User: The target is a DUF4242 domain-containing protein from Pseudonocardia, possibly just one domain of it.

Target sequence: MHLGVIHEIRDPAGWDRVMGSKELYGHPDLPPGFAILASVTQDDAARGVCFWEAPSAAELQRLLEGAFGDAVVHDVFVADPGRSVNLPAPQTTAPA

Starting minibinder, 86 residues: NLSPSEEELERRMRNRQKWAIFYVIMLILTEIEETPNREFIRQLEGLIAELRALVERLDDGGSIEETHREFEEVAERFEELVEANQ

Structure prediction before any mutation:
Amino acid sequence: MHLGVIHEIRDPAGWDRVMGSKELYGHPDLPPGFAILASVTQDDAARGVCFWEAPSAAELQRLLEGAFGDAVVHDVFVADPGRSVNLPAPQTTAPA
Amino acid sequence: NLSPSEEELERRMRNRQKWAIFYVIMLILTEIEETPNREFIRQLEGLIAELRALVERLDDGGSIEETHREFEEVAERFEELVEANQ
Repeated sequence: MHLGVIHEIRDPAGWDRVMGSKELYGHPDLPPGFAILASVTQDDAARGVCFWEAPSAAELQRLLEGAFGDAVVHDVFVADPGRSVNLPAPQTTAPA
Repeated sequence: NLSPSEEELERRMRNRQKWAIFYVIMLILTEIEETPNREFIRQLEGLIAELRALVERLDDGGSIEETHREFEEVAERFEELVEANQ
């Protein structure tokens, strides 16, 4: 499912340690069922806004809590397809 | 020295290992939320601390292979601990 996340960044160094790695952004090697589809960080690092694919909001919340610890507070919400635009198509195997 | 494609592969392997560790931390946090047993919680928190130390080692350029081996040992101890608490 698609989820939005609003992050309150309390420790910018902790945020950068997890999200600042070039290997994280758009990387296909996240755990099964998880993908970061977009991520933006406010220019003073007070807030981040992310768009995810994940199995559930509860699992994404726990993954983020584990990854960031106390450095970031996460507000995870399920995207409503009827009130959203430009949601990616479901991942499908294109013919080679 | 590694070639550019080898450097990219190493970065991907490092990232994959790091997020595998975060996934196990997620599973441990789920166990903590589901139990009132304080001693079990303390043991689970100890495993999280070990897993976070492995993430720091990866971030510091540590060996991916050694980190993976130690990660698997912690994951096995997690499974044993859960069974013992059942």

What is the site like?

Reply: The target offers a hydrophobic patch that includes Val18, Leu24, Leu30, Pro31, Phe34, Trp52, Leu63 and Ala67. Its Glu23 and Asp29 lie toward one end and its Arg62 toward the other. The binder lays its first helix across this surface. All structures and binding effects here come from computation, not measurement.

User: Is binding gained or reduced by changing the binder's leucine 29 to asparagine and threonine 30 to tryptophan?

Reply: Reduced, by prediction. In the first helix, Leu29 grazes the target's Arg62 and Gly66, while Thr30 rests against that arginine. The candidate cannot be placed reliably, so its contacts offer no explanation, and neither change can be blamed alone. The starting design remains the incumbent.

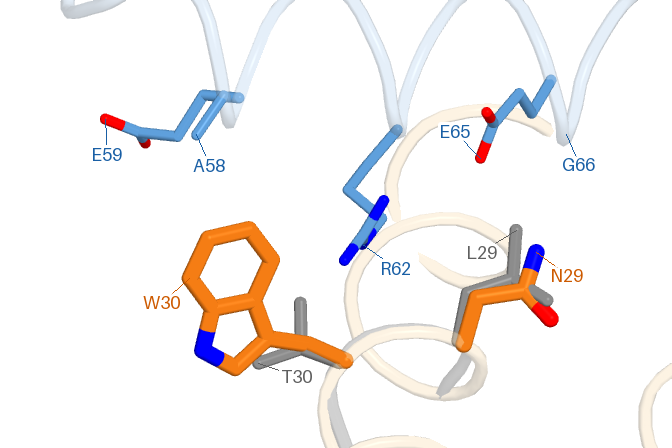
Leucine 29 to asparagine and threonine 30 to tryptophan, with old side chains gray, new ones orange, and target residues including Arg62 and Gly66 blue. Only one of the repeated predictions is pictured each time, with dashes for its possible hydrogen bonds; the discussion ignores those that don't recur across predictions.

User: What does tryptophan 19 to methionine do to binding?

Reply: It greatly weakens predicted binding. Trp19 reaches from the first helix to the target's Val18, Leu30, Pro31, Trp52, Leu63 and Ala67. With methionine, no dependable arrangement emerges. A slim, flexible chain probably cannot fill the space that the broad ring occupies.

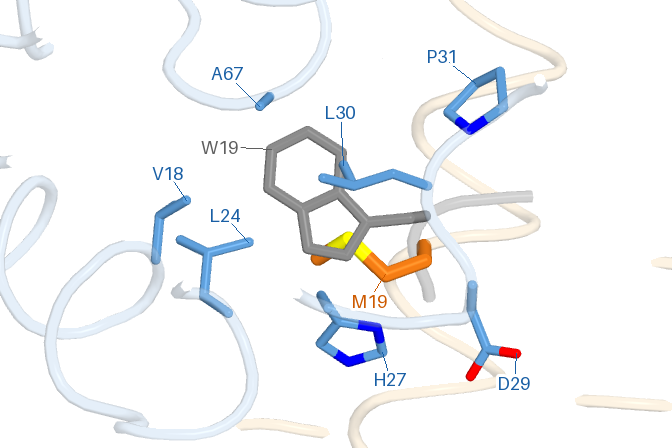
Tryptophan 19 to methionine, with target Val18, Leu30, Pro31 and Ala67.

User: If a candidate had asparagine 15 to leucine and glutamate 33 to tryptophan, would it lose grip on the target?

Reply: Yes, its grip is expected to loosen. Along the first helix, Asn15 meets target Leu24, and Glu33 forms a salt bridge with target Arg62. Losing that charge pair could hurt, but the changes come together and the candidate's placement is uncertain.

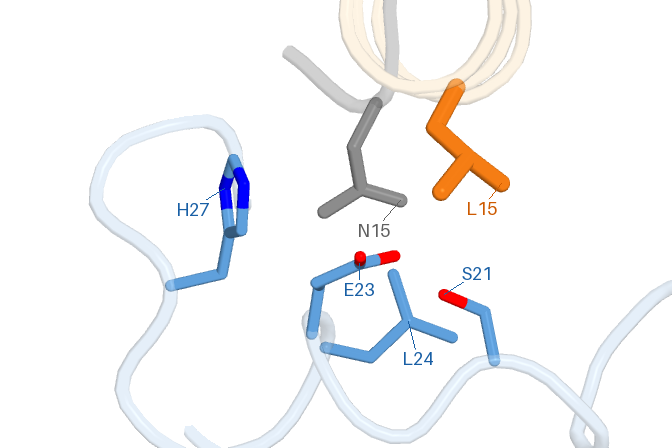
Asparagine 15 to leucine, with target Ser21, Glu23, Leu24 and His27.

User: What is your best estimate: does threonine 30 to glycine strengthen, weaken or preserve binding?

Reply: Strengthens, by this estimate. Thr30 leans on target Arg62, whereas Gly30 hardly reaches it, and the binder's Leu29 now settles against that arginine. Removing the side chain may allow a closer fit, outweighing glycine's usual cost to a helix. This candidate becomes the incumbent.

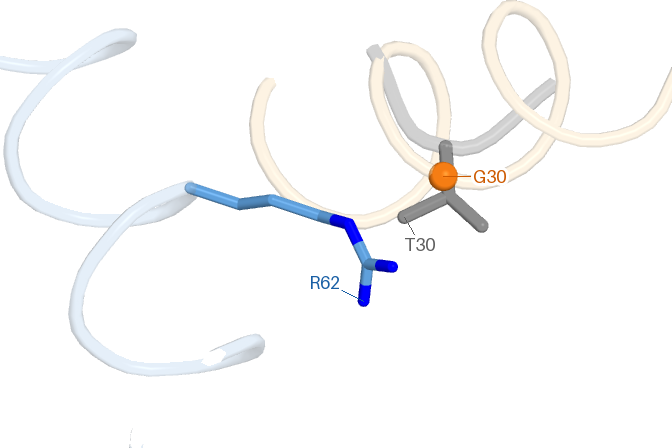
Threonine 30 to glycine, beside target Arg62.

User: Is binding gained or reduced with asparagine 15 to histidine and glycine 30 to serine?

Reply: Reduced, in the prediction. The incumbent's Asn15 skims target Ser21, Glu23 and Asp29, and histidine is just as loosely engaged with target Leu24, Asp29 and Leu30. Ser30 contacts target Arg62 while the binder's Leu29 lets go of it. Crowding there is plausible, though either change could be responsible.

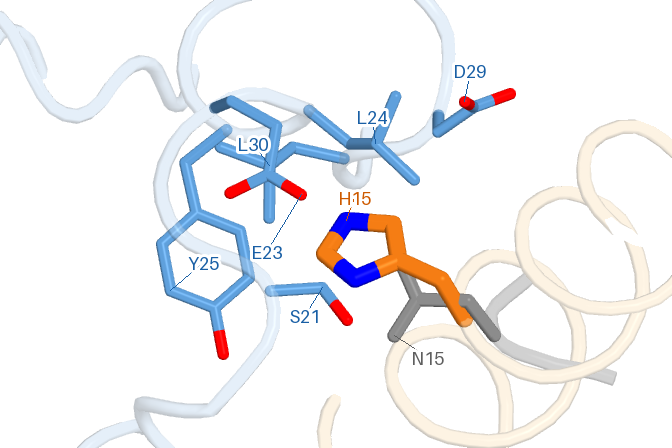
Asparagine 15 to histidine, with target Ser21, Glu23, Leu24, Asp29 and Leu30.

User: What do glycine 30 to threonine and glutamate 56 to alanine do to binding?

Reply: They weaken modelled binding. Threonine again presses on target Arg62, and the binder's Met26 loses target Phe34. Position 56, in the second helix, has no lasting target contact either way. The result fits the earlier preference for Gly30, although alanine may contribute.

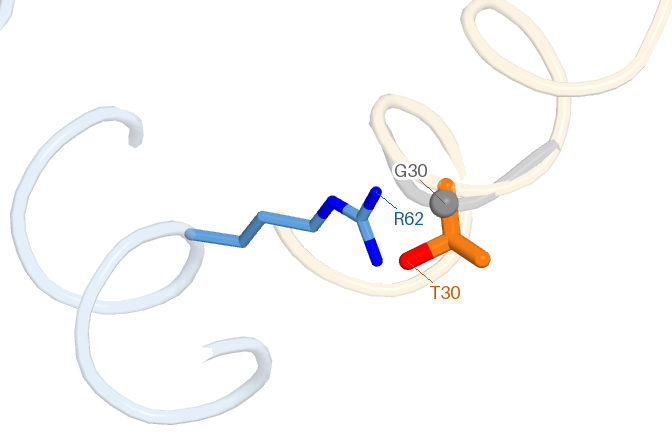
Glycine 30 to threonine, beside target Arg62.

User: Would the binder lose grip with arginine 12 to phenylalanine?

Reply: No, its predicted grip stays about the same. Arg12, in the first helix, only brushes target Glu23, His27 and Asp29 in the incumbent. Phenylalanine lies more fully against the latter two, but the added contact brings no clear benefit, so Arg12 stays.

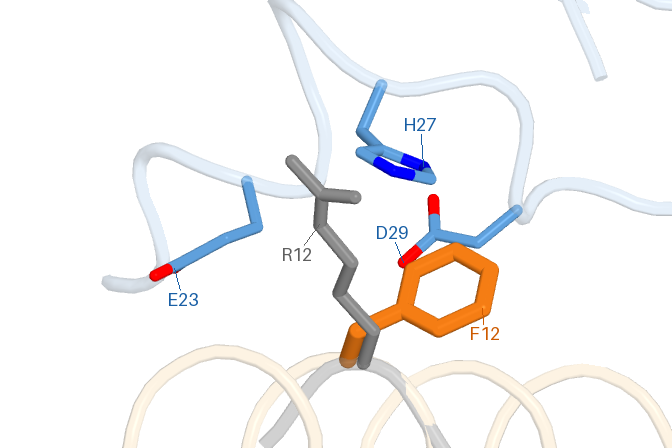
Arginine 12 to phenylalanine, with target Glu23, His27 and Asp29.

User: Would you estimate that arginine 16 to histidine with tryptophan 19 to isoleucine strengthens, weakens or preserves binding?

Reply: Weakens it greatly, by this estimate. Arg16 lies against target Asp29, about a helical turn from where the binder's Trp19 covers the hydrophobic patch. The candidate finds no trustworthy position. Given the methionine result, losing the large ring is the likely cause, but histidine's share is unknown.

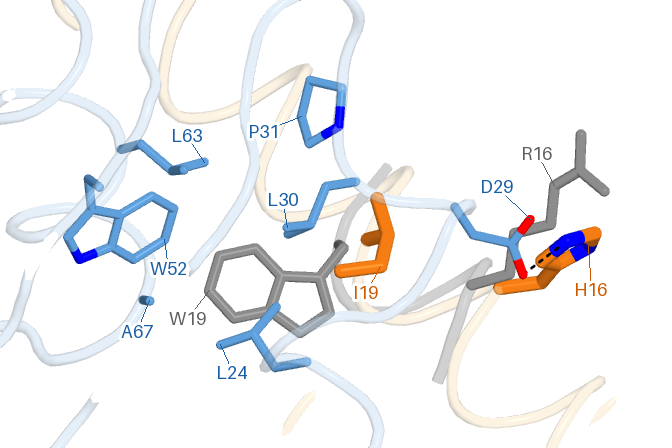
Arginine 16 to histidine and tryptophan 19 to isoleucine, with target Asp29, Leu30, Trp52 and Leu63.

User: Is binding gained or reduced with methionine 26 to aspartate?

Reply: Sharply reduced, as computed. Met26 extends from the first helix among target Phe34, Glu59, Arg62 and Leu63. With aspartate, the binder's placement is unresolved. A short, charged side chain probably gives up hydrophobic contact and is costly to bury, especially near the target's Glu59.

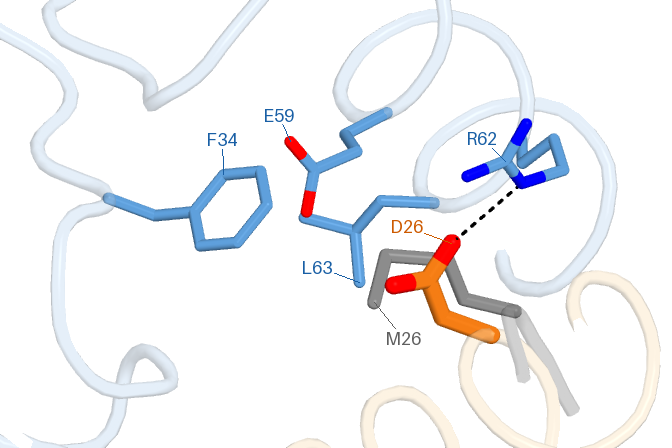
Methionine 26 to aspartate, with target Phe34, Glu59, Arg62 and Leu63.

User: What does arginine 38 to proline do to binding?

Reply: Nothing notable; predicted binding holds steady. Neither residue keeps contact with the target. Proline often disrupts helices, but may be tolerated this early in the second one. The change is not kept.

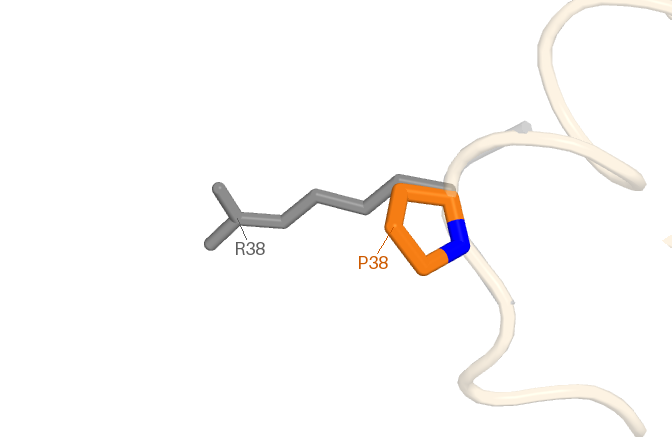
Arginine 38 to proline, with no target residue near enough to draw.

User: If arginine 52 to glutamine were made, would the binder lose grip?

Reply: No, its grip is expected to stay much the same. Arg52 reaches from the second helix to hydrogen-bond with the backbone of target Gly66. Glutamine makes no persistent contact, which suggests that this bond is dispensable. The incumbent stands.

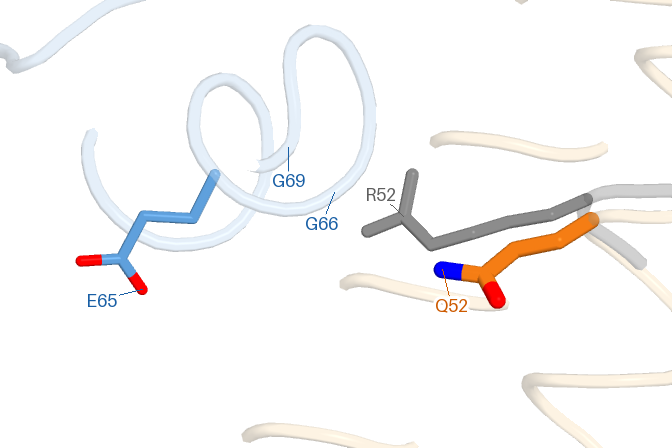
Arginine 52 to glutamine, with target Glu65, Gly66 and Gly69.

User: By your estimate, does tyrosine 23 to arginine strengthen, weaken or preserve binding?

Reply: Preserves it, by this estimate. Both side chains meet target Pro31 from the first helix. New hydrogen bonds link binder Asn15 to target Asp29 and binder Arg52 to the backbone of target Glu65, while binder Glu8 nears the similarly charged target Glu23. These effects may cancel, and Tyr23 stays.

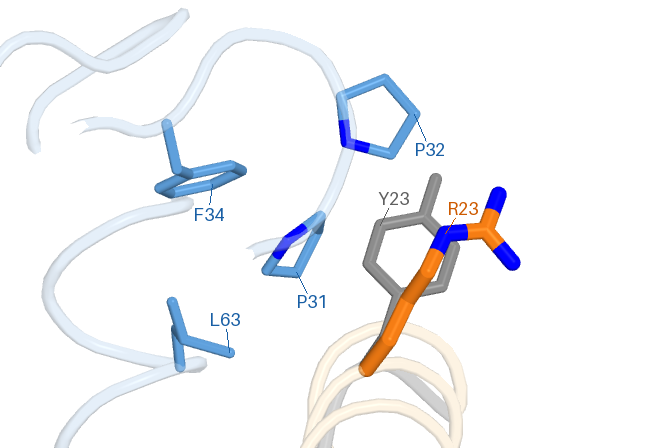
Tyrosine 23 to arginine, with target Pro31, Pro32, Phe34 and Leu63.

User: Is binding gained or reduced with aspartate 60 to glutamate?

Reply: Neither; it is essentially unchanged in the prediction. This second-helix position keeps its negative charge and has no sustained target contact in either form. The incumbent remains.

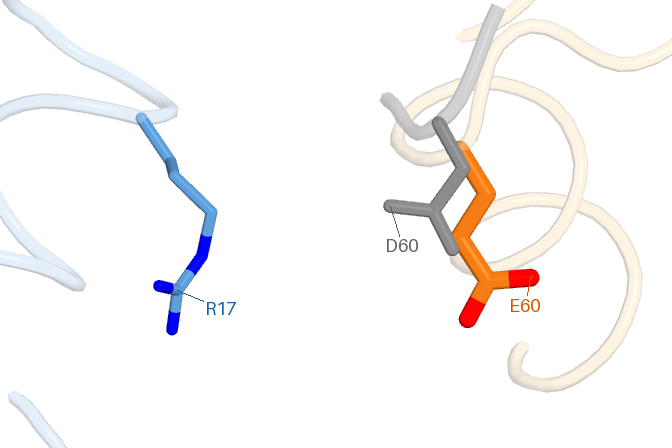
Aspartate 60 to glutamate, with target Arg17.

User: What does phenylalanine 22 to leucine do to binding?

Reply: It weakens predicted binding substantially. Both residues touch target Ala67 from the first helix, but the binder's Lys18 loses its hydrogen bond to the backbone of target Arg17. The flat ring may seat the helix in a way that branched leucine cannot.

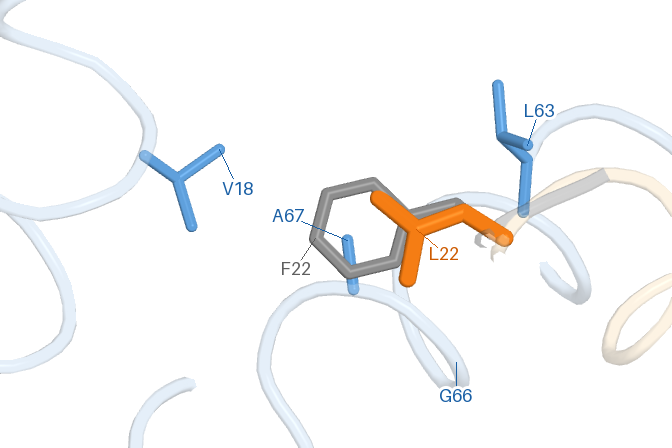
Phenylalanine 22 to leucine, with target Val18, Leu63, Gly66 and Ala67.

User: Would a candidate with phenylalanine 22 to tyrosine and leucine 29 to glycine lose grip?

Reply: Yes, its modelled grip loosens greatly. Tyr22 retains target Ala67 and adds Gly66, but Gly29 gives up most of leucine's contact with target Arg62. Binder Lys18 and Ile25 lose target Arg17 and Gly66 respectively, and binder Glu8 approaches the negative target Glu23. A poorly accommodated hydroxyl or a helix loosened by adjacent glycines could each explain it.

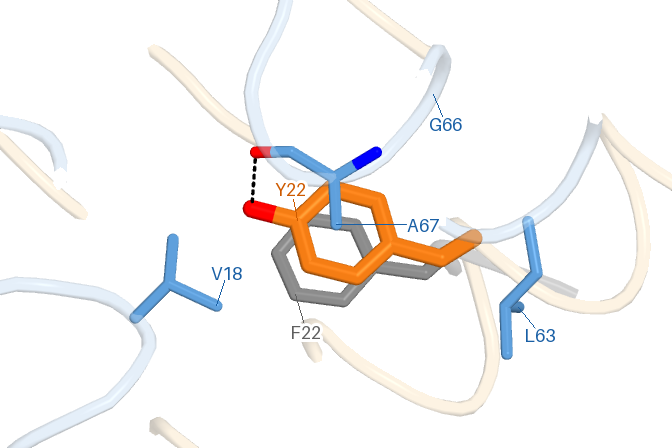
Phenylalanine 22 to tyrosine, with target Val18, Leu63, Gly66 and Ala67.

User: Could you estimate whether arginine 12 to tyrosine with asparagine 15 to isoleucine strengthens, weakens or preserves binding?

Reply: Strengthens, by this estimate. Glancing contacts become fuller ones: Tyr12 lies against target Glu23 and His27, and Ile15 nestles among target Ser21, Glu23 and Leu24. The binder's Tyr23 also picks up target Pro32. More nonpolar surface probably suits this edge of the site, though the credit belongs to the pair. Both changes enter the incumbent alongside Gly30.

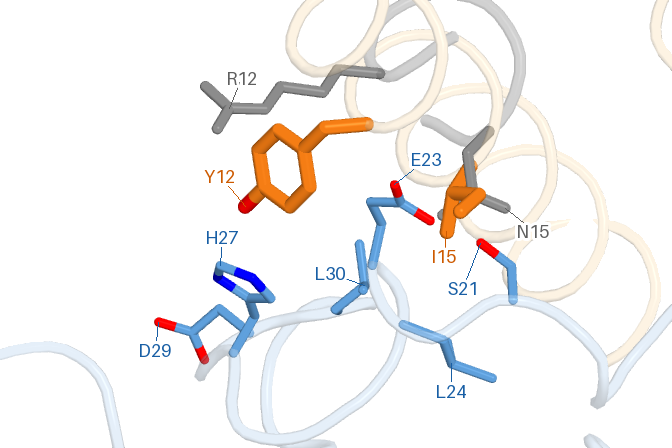
Arginine 12 to tyrosine and asparagine 15 to isoleucine, with target Ser21, Glu23, Leu24 and His27.

User: Is binding gained or reduced with methionine 26 to valine?

Reply: Greatly reduced, by prediction. Met26 spans target Phe34, Glu59, Arg62 and Leu63, while the valine candidate has no well-defined placement. Since aspartate also fares badly, reach seems to matter, and hydrophobicity alone appears insufficient.

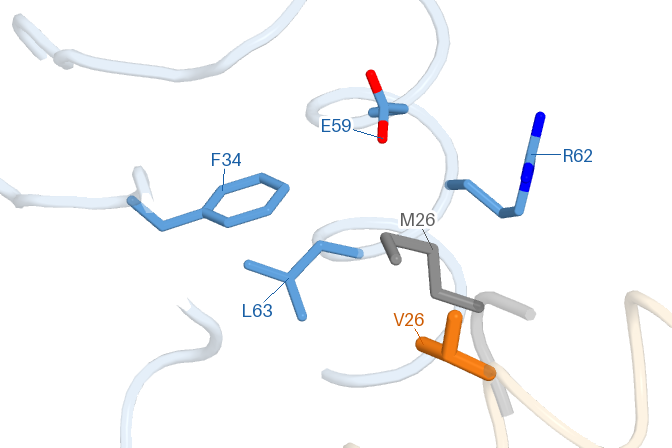
Methionine 26 to valine, with target Phe34, Glu59, Arg62 and Leu63.

User: What does isoleucine 15 to glutamine do to binding?

Reply: It severely weakens computed binding. Isoleucine's close fit gives way to faint contacts with target Val18, Met19, Gly20, Leu24 and Tyr25. Binder Arg11 and Tyr12 no longer rest on target Glu23, and binder Trp19 loses target Leu24. Because Tyr12 is still present, this suggests that Ile15 matters in itself, perhaps by holding its neighbours in place.

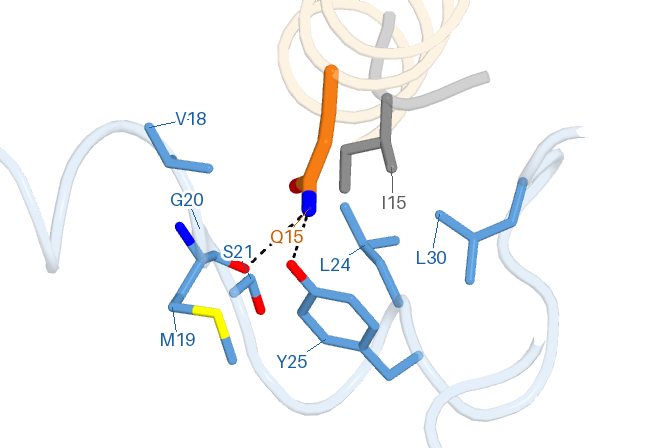
Isoleucine 15 to glutamine, with target Val18, Ser21, Leu24 and Tyr25.

User: If glycine 30 to glutamate were made, would the binder lose grip?

Reply: Yes, its predicted grip loosens sharply. Glutamate lies against target Arg62, which glycine scarcely meets, yet no salt bridge appears between them. Binder Arg11 also stops resting on target Glu23. As with threonine, a side chain here may disturb the fit, even with a complementary charge.

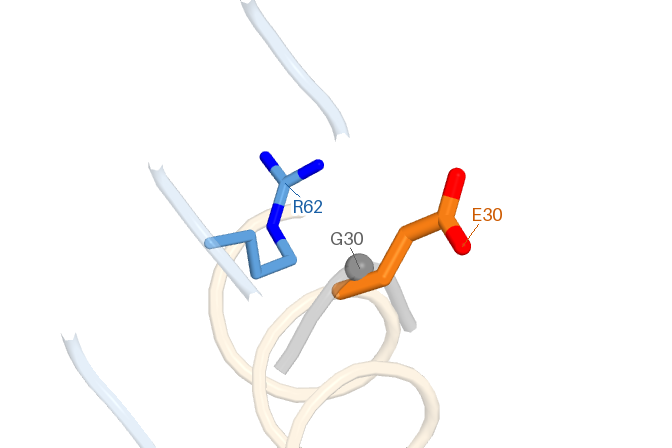
Glycine 30 to glutamate, beside target Arg62.

User: Which design comes out best, and what does this target want from a binder?

Reply: The best carries arginine 12 to tyrosine, asparagine 15 to isoleucine and threonine 30 to glycine. It is predicted to bind far better than the start, with a confidently modelled interface.

Final sequence: NLSPSEEELERYMRIRQKWAIFYVIMLILGEIEETPNREFIRQLEGLIAELRALVERLDDGGSIEETHREFEEVAERFEELVEANQ

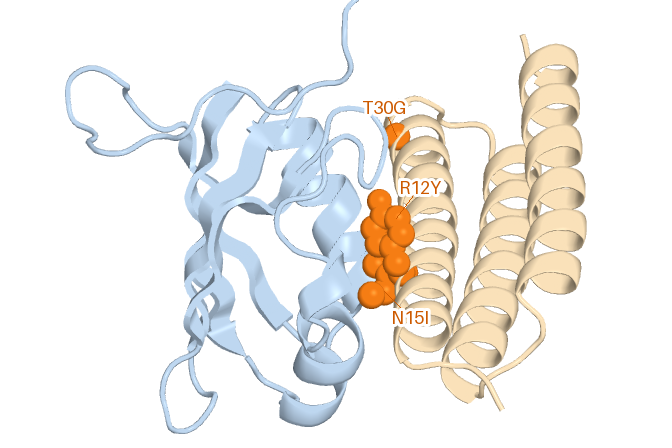
The final complex, with the target pale blue, the binder pale orange, and side chains that differ from the start as orange spheres.

The predictions favor a hydrophobic face on the binder's first helix, built around Trp19's broad ring in the central patch, Phe22's flat ring on target Val18 and Ala67, and Met26's long chain reaching target Phe34 and Leu63. Toward one end, they favor nonpolar Ile15 against target Leu24, paired with aromatic Tyr12 against target Glu23 and His27. Toward the other, they favor no side chain at binder position 30, with neighbouring Leu29 and Glu33 engaging target Arg62.

They argue against smaller side chains at binder positions 19, 22 and 26, glutamine at 15, and added bulk at 30. The single changes at binder positions 23, 38, 52 and 60 make little predicted difference. Overall, close hydrophobic fit appears to count for more here than extra polar contacts.